The starting design is an antibody Fv modelled against bacterial ribose 5-phosphate isomerase B, where it sits across the end of a helix and the loop that follows.

Target: MYFSSIPPPNRKDTKKVSAPEGIIAIGSDHAGFELKEFIKETLTQKGIPYKDMGTDSAGSVDYPLYAGRVARAVSAGTHHRGIAICGAGIGASITANRFRRVRAALCVTVEMARLARGHNDANILVMGGRITPKETASEILEAWLSTPFEGGRHKHRIEMIESVNEEQS

Starting design: VH: EVQLVQSGAEVKKPGASVKVSCKASGYTFTDYAIHWVRQAPGQGLEWMGRIIIMYDTTNYAQKFQGRVTMTRDTSISTAYMELSRLRSDDTAVYYCARGLFSYWGQGTLVTVSS VL: QSVLTQPPSVSEAPRQRVTISCSGSSSNIGDYGFHWYQQLPGKAPKLLIYYSSLRPAGVSDRFSGSKSGTSASLAISGLQSEDEADYYCAAFDERTIGTVFGGGTKLTVL

Predicted starting complex, target first:
């Protein structure tokens, strides 16, 4: 069985890239704080607005509170995209995906970010501040920002995500 | 080496439009916003707006809304600022600047006189 | 009308220290840090300090910056005649999603 051969968009491609709707919500715990601050600087350099949901320092805090703020904003539709960062990214991903309409993707590679956007219409990028070097995080962010959702058969599949859980309430 | 090279000085009459270009080199053009800032003779710096190169989307200072248009052509790594319905108090040096303003163009003098 | 207020001018003797203030008028200023630019006569501005306290490569450690709430300060120690310039602070205004420059401060070395 082989993977779909549809290549992800190349950022040097002349194809038009659509801006994310609205302002990006960003949040982290203490373990993600330094990476969060780096991502904020990167977004500023790109001219892309964001709202920082905390934490505000390297002091110890609980990741579900801050990942939850980002996920709640995306779930409620007050923000259409989010970025959540903790130590390894795993706890933030688990927390965020407890919210309806959230599709949080933990991305440790550039290709994961491309697929998360292209195939899964991921609306929250998750990274681990103790795992991902700043250079790699920048590349992951670039792919996440520049890769459009492909639609088609992928649209049907992401719509199923919300209905799968309703039978088990 | 990062460079922003702007088009040459222009003399315009009131009511005309001017379009200033800013050609970028030495970096990946789509990775950074371009800001436009002007400075009237003997005056301070005035932010006019910013274009997100990746998305071709803009935000303008309220003072210039309706008169300014910022565009870009990624095939030649060039940003543009067009200011319409010029008046004498639009006489200024116009700068492009990258992202966090760490790199600036050399400036373009636009003189509006009758 | 600048949202960031700077004194129009400051002066100090050579080898002394001078501070240039930058005061934001509202709470939507300063959360993203303050940036400082030096403009020599006839030149484009040059970045001196970004995010309130960081110096780019090639900028002397005689320049330092700090912030407190919606206000910021640029300090220049060991003043030299080549420090005579106009100095601008800048910040992101999250209400308008745009950059705001202060009115500028002319530094004279006596």

Binder residues carry H: for the heavy chain or L: for the light, and unprefixed residues belong to the target. Numbering is sequential along each chain. At the centre, H:Tyr32 and H:Leu100 rest against Gln45, and H:Ala33 makes a main-chain hydrogen bond with it. H:Ile52, H:Met54 and H:Tyr55 of CDR-H2 cover a patch around Ile48 and Leu145, while the light chain meets Glu41 and the stretch from Pro49 to Lys51. Nothing is measured in the lab: the structures are computed, and each effect is judged from the predicted interface.

In trial 1, H:A33K/L:Y50T is predicted to be severely damaging relative to the start, which is the current lead. H:Ala33 lies backbone to backbone with Gln45, whereas L:Tyr50 only grazes Glu41. The variant cannot be placed reliably, so its contacts are unknown. A long, charged lysine may not fit so close to the target, though either mutation could be responsible.

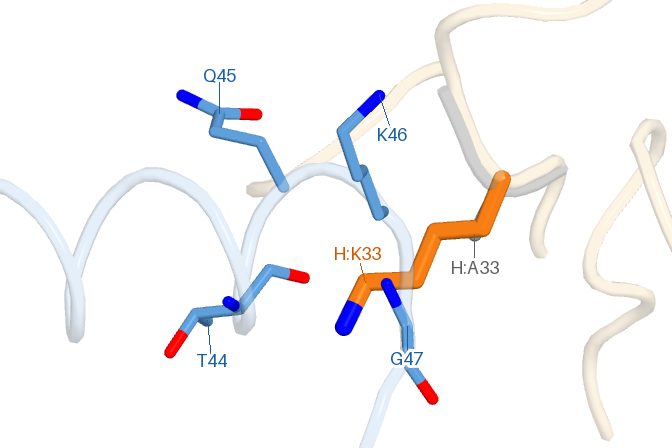
H:A33K is overlaid on the earlier pose near Gln45 and Lys46, with the old side chain gray, the new one orange and target residues blue. These views use one predicted model apiece and draw its polar contacts as dashes; a bond that most other predictions lack is treated as absent in the text.

Trial 2, H:Y55N/H:G99K, sharply reduces predicted binding. H:Tyr55 lies against Val17 through Pro20 and Ile48, and hydrogen-bonds to the Leu145 backbone. H:Gly99 just reaches Gln45. No dependable pose emerges, perhaps because asparagine gives up the ring's broad surface, or because lysine needs room that glycine does not.

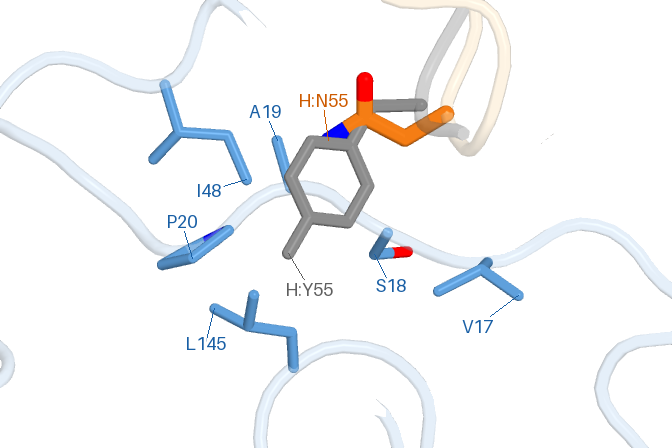
H:Y55N is overlaid on the earlier pose beside Val17 through Pro20, Ile48 and Leu145.

With H:T28S/H:Y32R/L:Y32L, the trial 3 variant is expected to be a much weaker binder. H:Thr28 only brushes Arg11, but H:Tyr32 rests on Gln45, and L:Tyr32 both leans on target Tyr50 and hydrogen-bonds to its backbone. Leucine's side chain cannot make that bond. The variant's placement is uncertain, and the loss of two interface rings is a plausible cause.

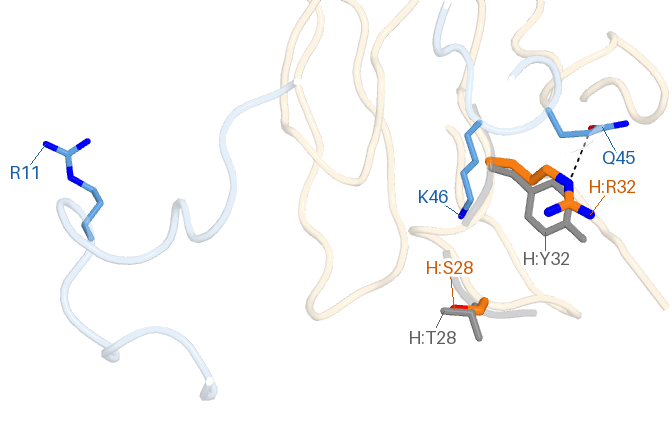
H:Y32R and H:T28S are shown with Arg11, Gln45 and Lys46.

Trial 4 introduces H:Y32S/H:G99S, and predicted binding is greatly reduced. Both original residues adjoin Gln45, the tyrosine firmly and the glycine lightly. Serine removes packing surface at one site and adds a side chain at the other, and either change could explain why no convincing complex is modelled.

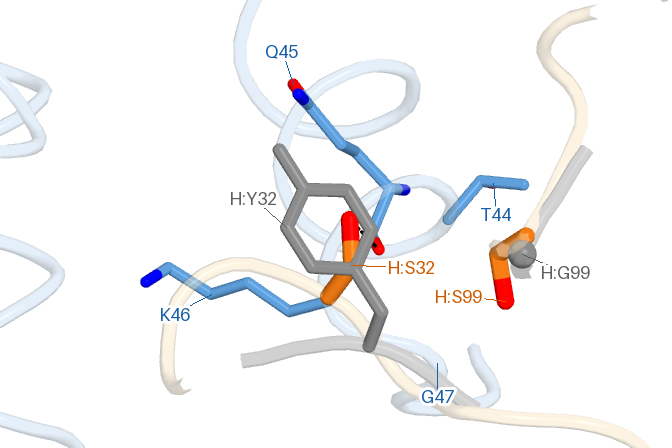
H:Y32S and H:G99S appear beside Thr44 through Gly47.

In trial 5, H:Y55W/L:Y32D is predicted to be advantageous. H:Trp55 keeps the Ile48 contact and the hydrogen bond to the Leu145 backbone, but trades Val17 through Pro20 for packing against Ile24, Arg81 and Leu145. The larger indole appears to suit this mostly nonpolar site while still offering a hydrogen-bond donor. L:Asp32 still touches and hydrogen-bonds to Tyr50, and it gains a salt bridge with Lys40, although it lies near the like-charged Asp52. The two contributions cannot be separated, and both mutations pass into the current lead.

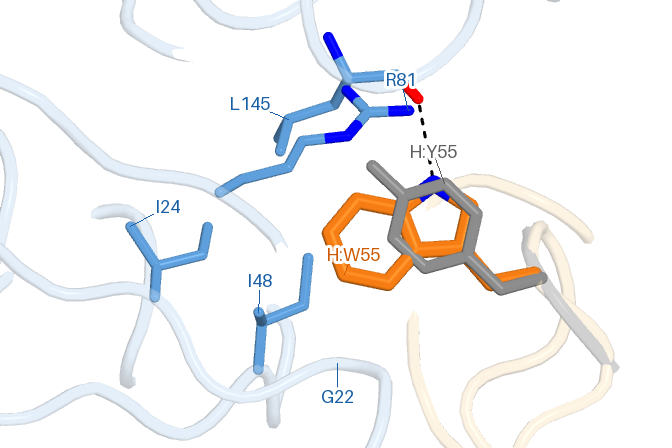
H:Y55W is shown with Ile24, Ile48, Arg81 and Leu145, with the old binder overlaid on the new pose.

Trial 6, H:W55Y/H:L100F/L:D32E, is predicted to be highly damaging. It removes the indole from the Ile24 site, enlarges the leucine lying on Thr44 and Gln45, and lengthens the acid paired with Lys40. The new contacts cannot be assigned. Because the starting design docks with H:Tyr55, the reversion alone seems unlikely to account for the whole loss.

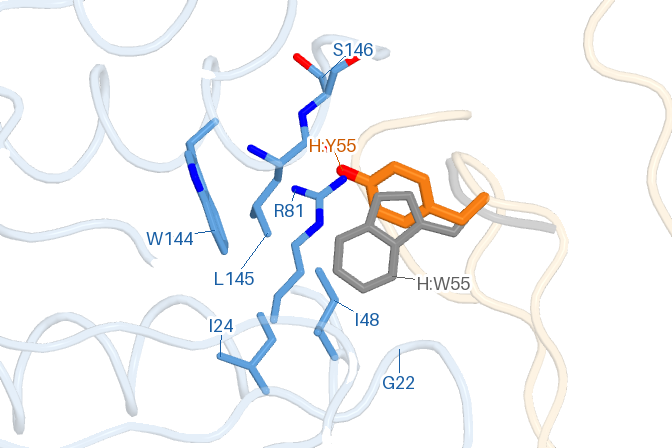
H:W55Y is overlaid on the earlier pose among Ile24, Ile48, Arg81 and Leu145.

For H:I52N/H:G99I in trial 7, predicted binding is again steeply reduced. H:Ile52 makes a nonpolar contact with Ile48, and H:Gly99 skims Thr44 through Gly47. With no trustworthy pose, the explanation is an inference: asparagine is a poor partner for Ile48, and a branched side chain at H:99 may crowd the helix end.

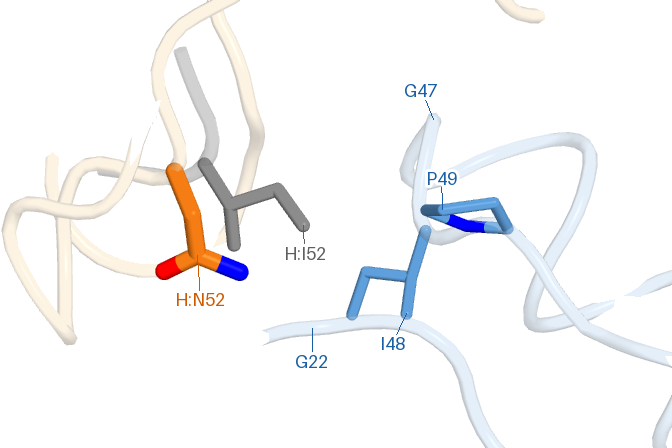
H:I52N is overlaid on the earlier pose near Gly22, Gly47, Ile48 and Pro49.

The H:D31Y/H:A33E variant of trial 8 is expected to be a far weaker binder. In the current lead, H:Asp31 and H:Ala33 both hydrogen-bond to Lys46 through their backbones, and the alanine sits against Gly47. Tyrosine would remove a like-charge pairing with Glu142, yet the variant finds no clear placement. Added bulk at either position may disrupt the close main-chain approach.

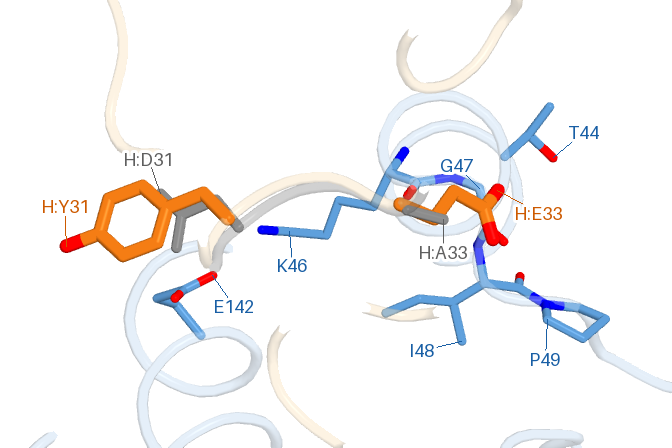
H:D31Y and H:A33E are overlaid on the earlier pose with Lys46, Gly47 and Glu142.

Trial 9 combines H:Y32W/H:A33Y/H:T57N and is predicted to be strongly damaging. H:Tyr32 lies along Gln45 and Lys46, H:Ala33 abuts Gly47, and H:Thr57 has only a glancing contact with Glu21. The resulting interface is unresolved. Enlarging two neighbouring residues probably overfills the space, consistent with the other variants that enlarge H:Ala33.

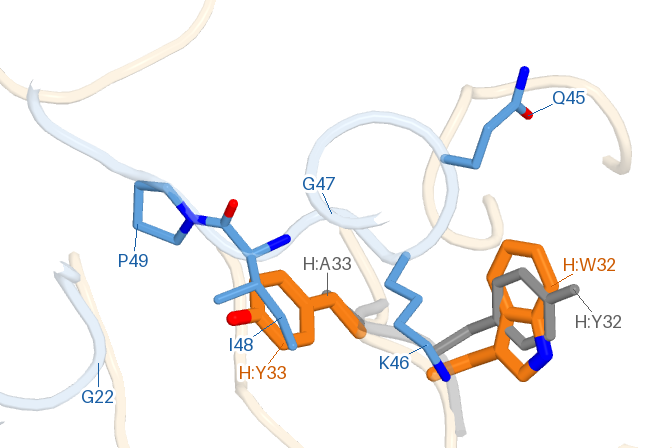
H:A33Y and H:Y32W are overlaid on the earlier pose along Gln45 through Pro49.

In trial 10, H:T57L/H:G99L/L:D32V reduces predicted binding by a wide margin. Valine cannot keep the salt bridge to Lys40 or offer a side-chain hydrogen bond to Tyr50. One leucine replaces the threonine near Glu21, and the other adds bulk beside Thr44 through Gly47. No reliable pose is obtained, and both crowding and lost polar contacts may contribute.

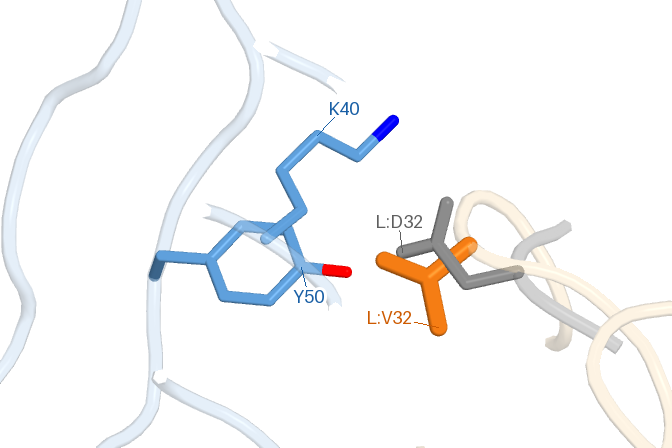
L:D32V is shown with Lys40 and Tyr50.

Trial 11, H:M54F/L:I97V, is predicted to be very damaging, although both sites stay hydrophobic. H:Met54 lies over Leu145 and Ser146, and L:Ile97 over Ile23 and Pro49. The variant's contacts are undetermined, but shape may matter: phenylalanine is less pliable than methionine, and valine has less reach than isoleucine.

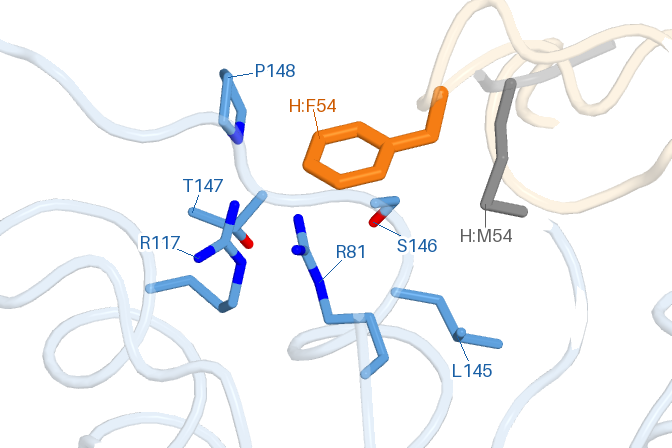
H:M54F is shown near Arg81, Arg117 and Leu145 through Pro148.

H:Y32I/H:R50Q/H:G99N, in trial 12, is expected to give a much weaker binder. It removes the ring beside Gln45 and Lys46, shortens the arginine resting on Pro49, and replaces the glycine facing the helix end. The complex is too uncertain to inspect, and any of the three mutations could be at fault.

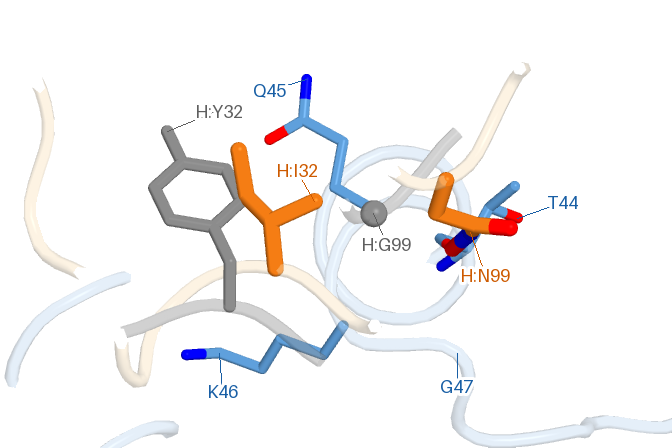
H:G99N and H:Y32I appear with Thr44 through Gly47.

With L:D32Y/L:R95S/L:T96D in trial 13, predicted binding is improved. The restored L:Tyr32 lies against Tyr50 and hydrogen-bonds to its backbone, giving up the Lys40 salt bridge but also removing a negative charge near Asp52. Positions L:95 and L:96 make no lasting target contact before or after, so the contacts do not explain any part they play. All three mutations join H:Y55W in the current lead.

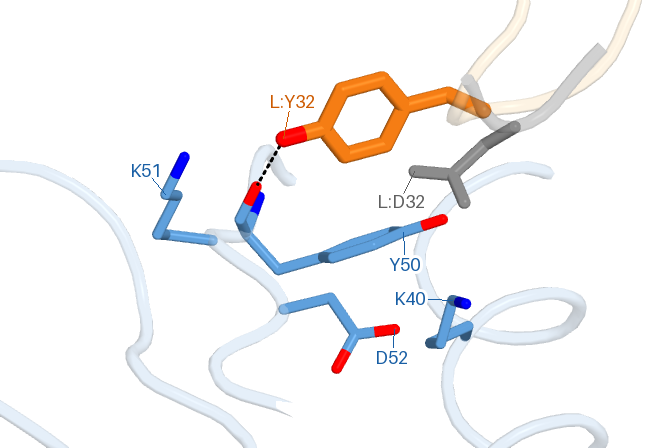
L:D32Y is shown with Lys40, Tyr50, Lys51 and Asp52.

Trial 14, L:F34V/L:L54K, is predicted to be advantageous. Where L:Leu54 only grazes Glu41, L:Lys54 forms a salt bridge with it. Neither residue at L:34 makes a persistent target contact. The pose also shifts, and L:Tyr50 loses its packing against Glu41. The new charge pair is a plausible source of the gain, though an indirect effect of L:Val34 cannot be excluded. The current lead takes on both mutations.

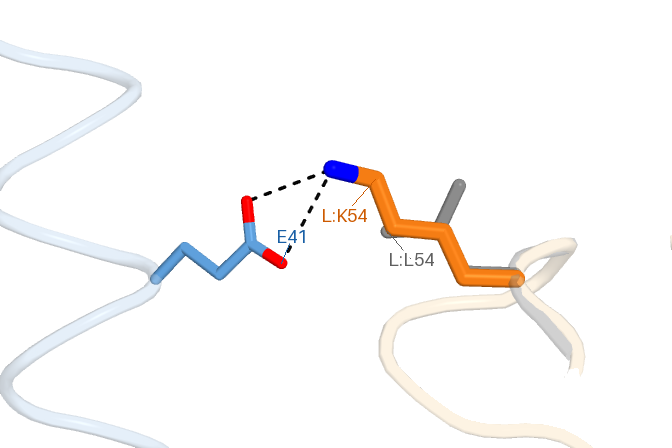
L:L54K is shown with Glu41, with the old binder overlaid on the new pose.

In trial 15, H:G99Y/L:Y32I leaves predicted binding greatly reduced. A large ring replaces the glycine next to Thr44 through Gly47, while the light chain loses the ring that rests on Tyr50. No credible pose results, which fits crowding at the first site, poorer packing at the second, or both.

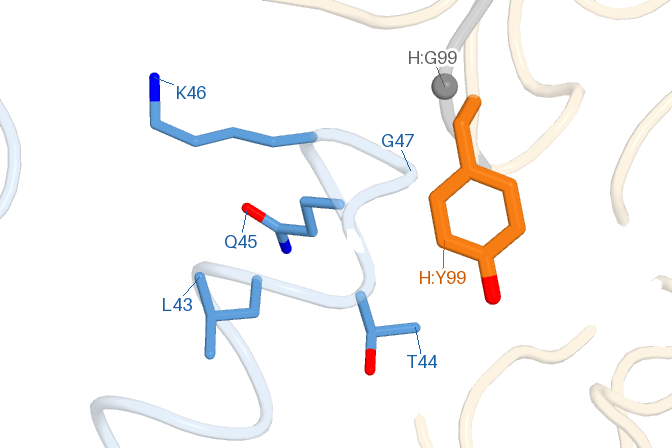
H:G99Y is overlaid on the earlier pose beside Leu43 through Gly47.

The best design overall is the trial 14 variant. It differs from the start by H:Y55W/L:F34V/L:L54K/L:R95S/L:T96D, has a confidently modelled interface, and is expected to be a far stronger binder.

Final design: VH: EVQLVQSGAEVKKPGASVKVSCKASGYTFTDYAIHWVRQAPGQGLEWMGRIIIMWDTTNYAQKFQGRVTMTRDTSISTAYMELSRLRSDDTAVYYCARGLFSYWGQGTLVTVSS VL: QSVLTQPPSVSEAPRQRVTISCSGSSSNIGDYGVHWYQQLPGKAPKLLIYYSSKRPAGVSDRFSGSKSGTSASLAISGLQSEDEADYYCAAFDESDIGTVFGGGTKLTVL

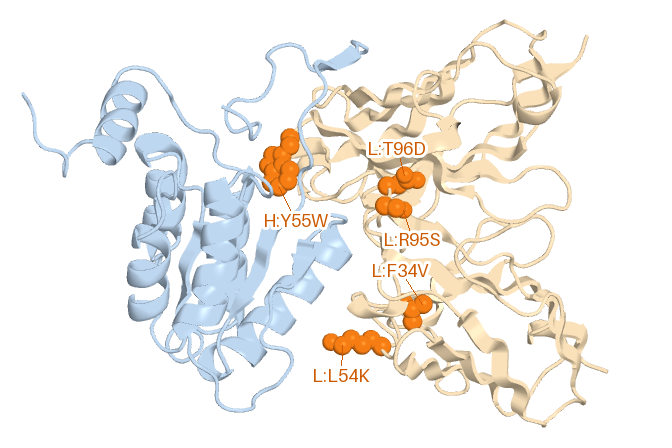
The final complex shows the target in pale blue and the binder in pale orange, with side chains that differ from the start as orange spheres.

The predictions favor a binder whose backbone closely approaches Thr44 through Gly47, with H:Asp31 and H:Ala33 hydrogen-bonding to Lys46 and H:Leu100 to Gln45. Small residues at H:33 and H:99 appear to allow this, while H:Tyr32 and H:Leu100 supply the packing. On one side, the preferred arrangement has a large aromatic donor, H:Trp55, among Ile24, Ile48, Arg81 and Leu145, next to the flexible H:Met54. On the other, H:Arg50, L:Phe92 and L:Ile97 gather around Pro49, and L:Tyr32 meets Tyr50. Complementary charges complete the interface, with L:Lys54 opposite Glu41 and L:Glu94 opposite Lys51.

The predictions disfavor enlarging H:Ala33 or H:Gly99, replacing H:Tyr32, and putting small polar residues at H:52 or H:55. Even hydrophobic swaps at H:54, H:100 and L:97 warrant caution. Because every trial combines mutations, these preferences are inferred from patterns across variants, and the most consistent is to keep glycine at H:99.